Side-chain chemistry of a nanobody against PHLDB1

This site on human Pleckstrin homology-like domain family B member 1 (PHLDB1) asks a binder to cover nonpolar surface while satisfying the charged groups around it. A helix and an exposed strand edge lie side by side, and any polar group that loses its water there needs a new partner.

The target sequence is: SKVCRGYLVKMGGKIKSWKKRWFVFDRLKRTLSYYVDKHETKLKGVIYFQAIEEVYYDHLRSAAKKRFFRFTMVTESPNPALTFCVKTHDRLYYMVAPSAEAMRIWMDVIVTGAE

The starting nanobody (VHH) sequence is: EVQLVESGGGLVQPGGSLRLSCAASGFDFDLYWMSWVRQAPGKGLEWIGRIYVQGSTNYNPSLKSLVTISRDNSKNTLYLQMNSLRAEDTATYYCATDRQYIRNYKTGETTWYMDVWGQGTTVTVSS

Predicted complex (target, then binder):
């Protein structure tokens, strides 16, 4: 688990819509990068491990019919049960895994990287 | 209803071993990070360790040599194996779900928000 690659769906930064991105977790570089696609030719963003302030289960929060006020989602997650969140100082990332198995992997690698 | 129920506590002699169980119900156990925490009489809470979804663990360094955390997802059960027990290990032992990792931006200090707790099981280490 030094490197983990795969597609996740995430809320965009400038344009608030759900976008499919190719994520690359690299424990040696201490980065979580994301690209337009699996060819890794067009980098869209980098999340440094040391910048990660929170990692949590969004499905517990977004399933609550009460609490969208702090983290305004312009559109609801396409799959709330498979949604997790990574917060940095200046941005909240909403990520949707393609399956429960993928979610288990991604949450573990991200949180153990951030620790 | 989300529930955690600890069991396996009791009286044990110094140098002995004990395995505690934590039965989970009402949620998808194999998607959750889980911790064990203890509280000795008159003392604050002491974190023992965490097991991640894929089975890796992280332990309190002061307890690492004494404890092993494991999980059996087919039984929705979390385990704490304790060895070479001492009188100072007398405590109530709790399992809890780790819901949220948090790092304090200014100090770099990390914590975890644990939202569901069991009622605890009491271990007494005594001759």
């Amino acid at each position: 688990s030094k490197v983990c690659r795969g597609y996740l769906v995430k809320m965009g930064g400038k344009i608030k819509s759900w976008k499919k991105r190719w994520f690359v977790f690299d424990r040696l570089k201490r980065t979580l990068s994301y690209y337009v696609d699996k060819h890794e030719t067009k980098l869209k963003g980098v999340i440094y491990f040391q910048a990660i302030e929170e990692v949590y289960y969004d499905h517990l929060r977004s399933a609550a019919k009460k609490r969208f006020f702090r983290f305004t989602m312009v559109t609801e997650s396409p799959n709330p049960a498979l949604t997790f969140c990574v917060k940095t100082h200046d941005r909240l990332y909403y990520m949707v895994a393609p399956s429960a198995e993928a979610m288990r992997i991604w949450m573990d690698v991200i949180v153990t990287g951030a620790e | 209803e989300v529930q955690l129920v600890e069991s396996g506590g009791g009286l044990v002699q110094p140098g002995g071993s004990l395995r505690l169980s934590c039965a989970a119900s009402g949620f998808d156990f194999d998607l959750y990070w889980m911790s064990w925490v203890r509280q000795a009489p008159g003392k604050g809470l002491e974190w023992i360790g965490r097991i991640y979804v894929q089975g890796s663990t992280n332990y309190n360094p002061s307890l690492k040599s004494l404890v092993t955390i494991s999980r059996d997802n087919s039984k929705n059960t979390l385990y704490l194996q304790m060895n070479s027990l001492r009188a100072e290990d007398t405590a109530t032992y709790y399992c809890a779900t780790d819901r949220q990792y948090i790092r304090n931006y200014k100090t770099g200090e990390t914590t975890w928000y644990m939202d569901v707790w069991g009622q605890g099981t009491t271990v007494t280490v005594s001759s």

Numbering runs sequentially along each chain and follows no antibody scheme. All structures, and every verdict on whether an edit helps binding, are computed rather than measured.

In the starting model, the binder loops CDR1 and CDR2 meet the target helix around Arg104 and Asp108, while CDR3 pairs with the target strand at Glu53 and Val55. Each variant makes one edit to the binder and is compared with the parent sequence, meaning the best design so far.

1. In the presence of Gln100Tyr, in CDR3, predicted binding appears greatly diminished. The glutamine hydrogen-bonds to target Glu54 and rests against target Tyr56. The tyrosine variant yields no reliable model of the complex, so contacts cannot explain the loss. The parent sequence stays.

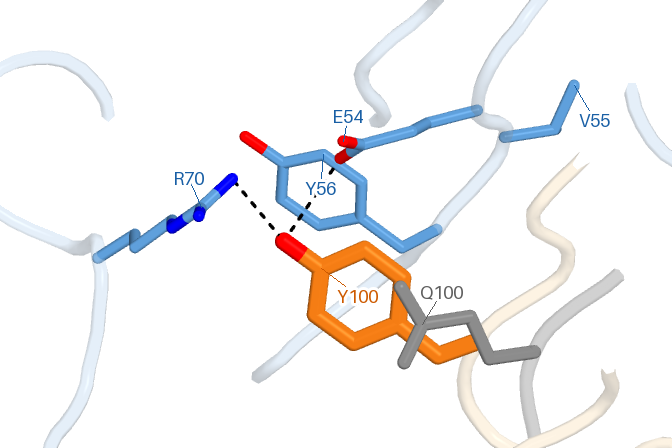
Binder edit Gln100Tyr is shown with the old side chain in gray, the new one in orange, and target Glu54, Val55, Tyr56 and Arg70 in blue. Each close-up shows one of several predicted models, with close polar atoms joined by dashes; a bond that most other predictions lack is treated as absent in the text.

2. Tyr105Asn, also in CDR3, may leave the binder about as potent as the parent sequence, by prediction. The tyrosine lies against target Glu53 and His89, whereas asparagine only grazes the target from Gln50 to Glu53. Elsewhere, binder Arg99 gains a backbone hydrogen bond with target Tyr57, and binder Arg50 loses its salt bridge to target Glu115. The aromatic ring seems dispensable, but the edit is not kept.

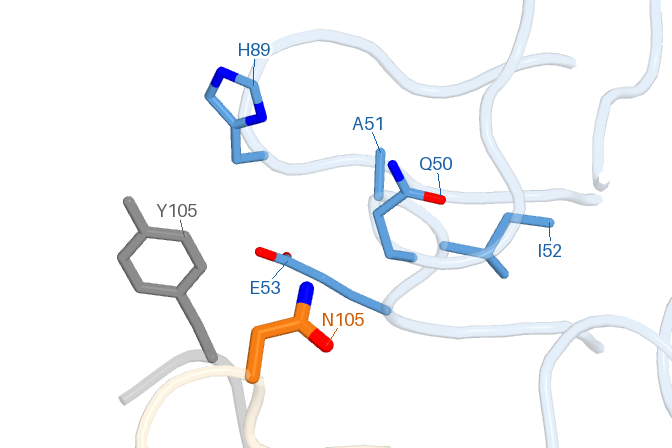
Binder edit Tyr105Asn is shown with target Gln50, Ala51, Ile52, Glu53 and His89.

3. Tyr105Pro is expected to improve binding. Proline keeps the contact with target Glu53 and gives up the one with target His89, so contacts alone do not explain the gain. Its ring restricts backbone rotation and may hold CDR3 in a shape suited to the strand, something neither tyrosine nor asparagine enforces. This variant becomes the parent sequence.

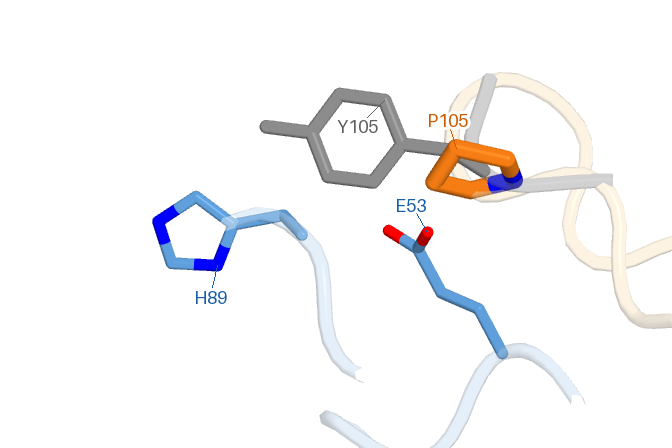
Binder edit Tyr105Pro is shown with target Glu53 and His89.

4. With Gln100Leu present, modelled binding appears sharply diminished. Leucine touches target Glu54 and Tyr56 but cannot make glutamine's hydrogen bond to Glu54, and binder Tyr52 and Tyr101 both lose contact with target Val111. Covering a carboxylate with hydrocarbon probably strips away water without offering a replacement. Glutamine stays.

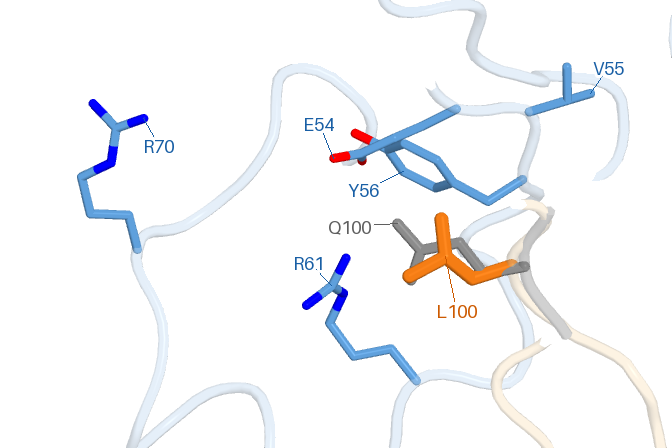
Binder edit Gln100Leu is shown with target Glu54, Val55, Tyr56, Arg61 and Arg70.

5. Gln54Tyr, in CDR2, probably renders the binder less potent than the parent sequence, though the prediction is uncertain. Both residues lie against target Arg104 and Ile105 and hydrogen-bond to target Asp108 through their backbone. Tyrosine adds a hydrogen bond to target Glu101 but no longer packs against Asp108, and binder Arg99 loses a salt bridge to target Asp58. The new bond may not repay these losses, and the edit is dropped.

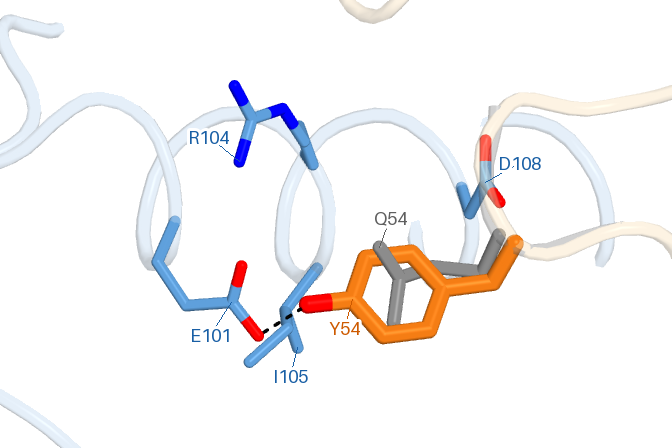
Binder edit Gln54Tyr is shown with target Glu101, Arg104, Ile105 and Asp108.

6. Gln100Tyr, now on the parent sequence carrying Pro105, is expected to weaken binding. Tyrosine preserves the hydrogen bond to target Glu54 and the contact with target Tyr56, and it also reaches target Ala64 and Lys66. These added contacts do not account for the decline. A bulky, rigid ring may simply fit less comfortably beside the carboxylate than a flexible polar chain does. The edit is set aside.

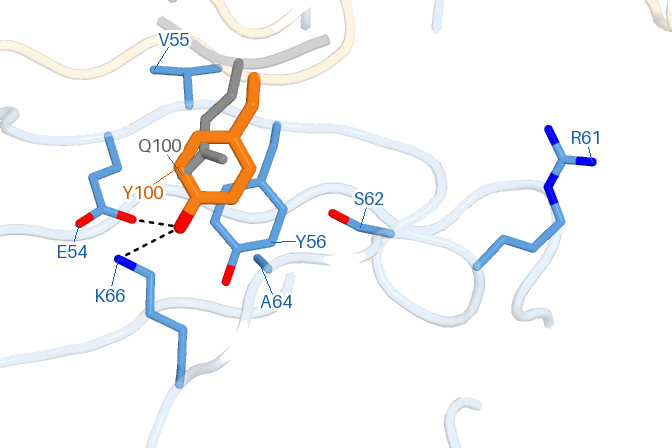
Binder edit Gln100Tyr is shown with target residues including Glu54, Tyr56, Ala64 and Lys66.

7. In the presence of Gln100Lys, computed binding appears enhanced. The hydrogen bond to target Glu54 becomes a salt bridge, while the contact with target Tyr56 persists. Lysine offers a slender hydrocarbon stem for the ring and a positive tip for the acid, which plausibly explains its advantage over glutamine, leucine and tyrosine. Lys100 joins Pro105 in the parent sequence.

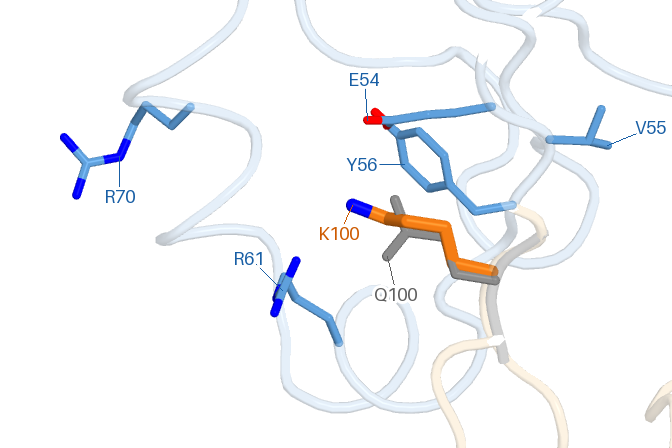
Binder edit Gln100Lys is shown with target Glu54, Val55, Tyr56, Arg61 and Arg70.

8. Val53Ser, in CDR2, is predicted to leave the binder about as potent as the parent sequence. Like valine, serine touches target Arg104 and bonds to target Asp108 through its backbone, but its hydroxyl finds no partner on the target. Nearby, binder Asp30 trades its salt bridge with Arg104 for simple packing. Polarity alone seems to bring nothing at this position, and valine stays.

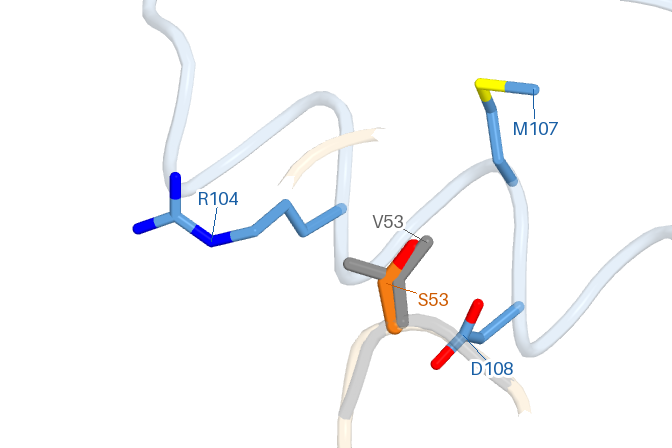
Binder edit Val53Ser is shown with target Arg104, Met107 and Asp108.

9. Trp33Ile, in CDR1, is expected to weaken binding severely. Tryptophan spans strand and helix, contacting target Tyr57, Met107 and Val111 and hydrogen-bonding to target Asp108. The isoleucine variant cannot be placed on the target with confidence. Its smaller side chain lacks both the broad ring and the indole NH, so hydrophobicity alone is presumably insufficient. Tryptophan is retained.

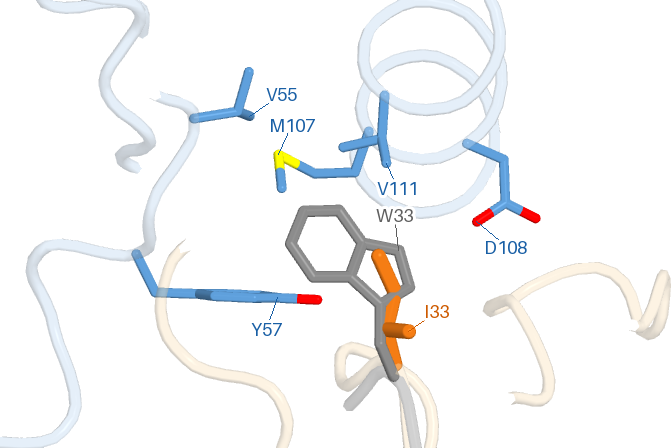
Binder edit Trp33Ile is shown with target Val55, Tyr57, Met107, Asp108 and Val111.

10. With Val53Thr in place, predicted binding appears enhanced. Threonine keeps valine's contacts, packs against target Asp108, and adds hydrogen bonds to that residue and to the backbone of target Arg104. It combines valine's branched shape with serine's hydroxyl, and the branch may aim the hydroxyl at partners that serine misses. Thr53 is carried into the parent sequence.

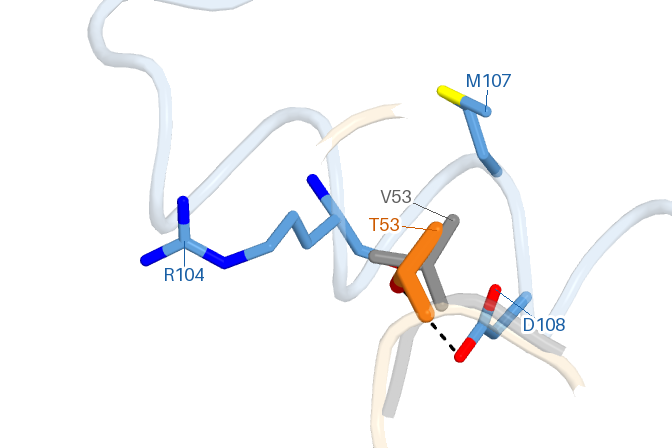
Binder edit Val53Thr is shown with target Arg104, Met107 and Asp108.

11. Asn58Lys, in CDR2, may leave the binder's modelled potency about equal to that of the parent sequence. Asparagine scarcely reaches target Glu115, while lysine forms a salt bridge with it. That glutamate already has partners in binder Arg50 and Tyr52, so another may add little beyond the cost of immobilizing a long side chain. The edit is not adopted.

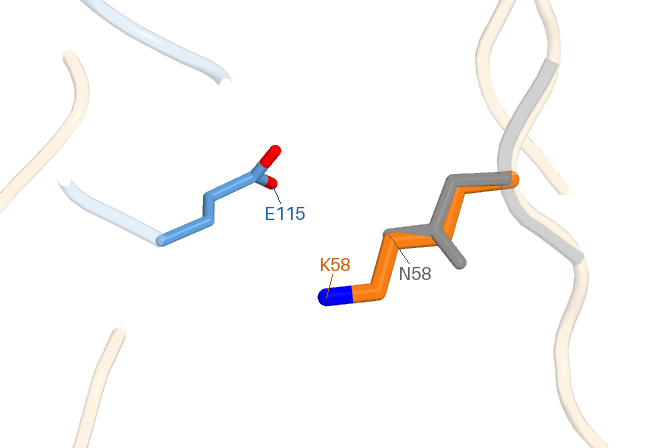
Binder edit Asn58Lys is shown with target Glu115.

12. Gln54Asn is expected to weaken binding. The backbone hydrogen bond to target Asp108 survives, but the shorter side chain loses contact with target Arg104, and binder Tyr52 no longer rests against Asp108. Since the amide group is unchanged, lost reach is a likely cause. The parent sequence keeps glutamine.

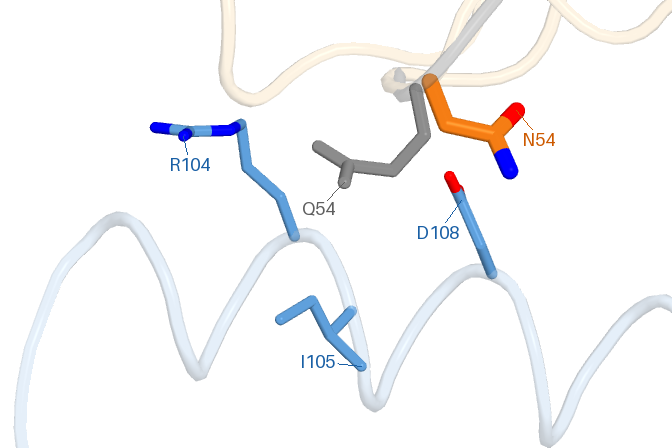
Binder edit Gln54Asn is shown with target Arg104, Ile105 and Asp108.

13. In the presence of Gln54Ile, computed binding appears essentially unaffected. Isoleucine maintains both the contact with target Arg104 and the backbone bond to target Asp108. Packing against the arginine therefore seems to matter more than having an amide, although the tyrosine variant suggests that a large ring can offset the benefit. The parent sequence is unchanged.

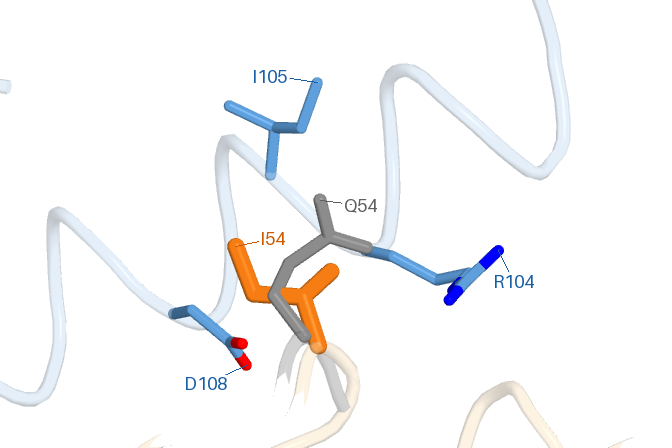
Binder edit Gln54Ile is shown with target Arg104, Ile105 and Asp108.

14. Tyr52Trp, in CDR2, is predicted to render the binder far less potent than the parent sequence. Tryptophan still covers target Asp108, Val111 and Thr112 but lacks tyrosine's hydrogen bond to target Glu115. Binder Arg50 also loses its salt bridge to Glu115, and binder Tyr101 its bond to the backbone of target Ala114. The larger ring, with no hydroxyl, probably unsettles this polar network at the end of the helix. Tyrosine stays.

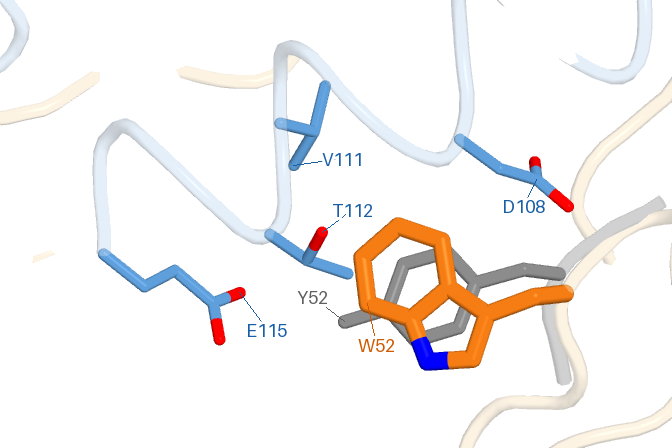
Binder edit Tyr52Trp is shown with target Asp108, Val111, Thr112 and Glu115.

The best design overall carries Val53Thr, Gln100Lys and Tyr105Pro. It is predicted to bind far better than the starting nanobody, and its interface is modelled with confidence.

Its sequence is: EVQLVESGGGLVQPGGSLRLSCAASGFDFDLYWMSWVRQAPGKGLEWIGRIYTQGSTNYNPSLKSLVTISRDNSKNTLYLQMNSLRAEDTATYYCATDRKYIRNPKTGETTWYMDVWGQGTTVTVSS

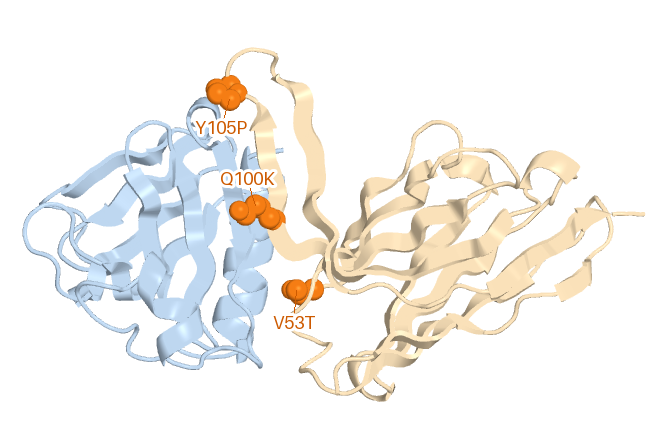
The whole final complex is shown with the target in pale blue, the binder in pale orange, and the side chains changed by Val53Thr, Gln100Lys and Tyr105Pro as orange spheres.

Along the target helix, the predictions favor side chains that both pack and hydrogen-bond. Binder Trp33 covers target Tyr57, Met107 and Val111 while bonding to Asp108, and binder Tyr52 covers the helix while sharing target Glu115 with binder Arg50. Binder position 53 does best with threonine's branched, hydroxyl-bearing side chain. Position 54 accepts glutamine or isoleucine, each of which reaches target Arg104.

Along the target strand, binder Arg99, Tyr101 and Arg103 supply backbone pairing in the model, though no variant tests them. The predictions favor a flexible positive side chain at binder position 100, facing target Glu54, and proline at binder position 105.

On the binder, they disfavor leucine or tyrosine at 100, a smaller aliphatic residue at 33, tryptophan at 52, and asparagine or probably tyrosine at 54. Extra contacts or an extra salt bridge do not by themselves improve predicted binding. This target appears to want side chains that fit the available space and bring a polar group to its acidic residues.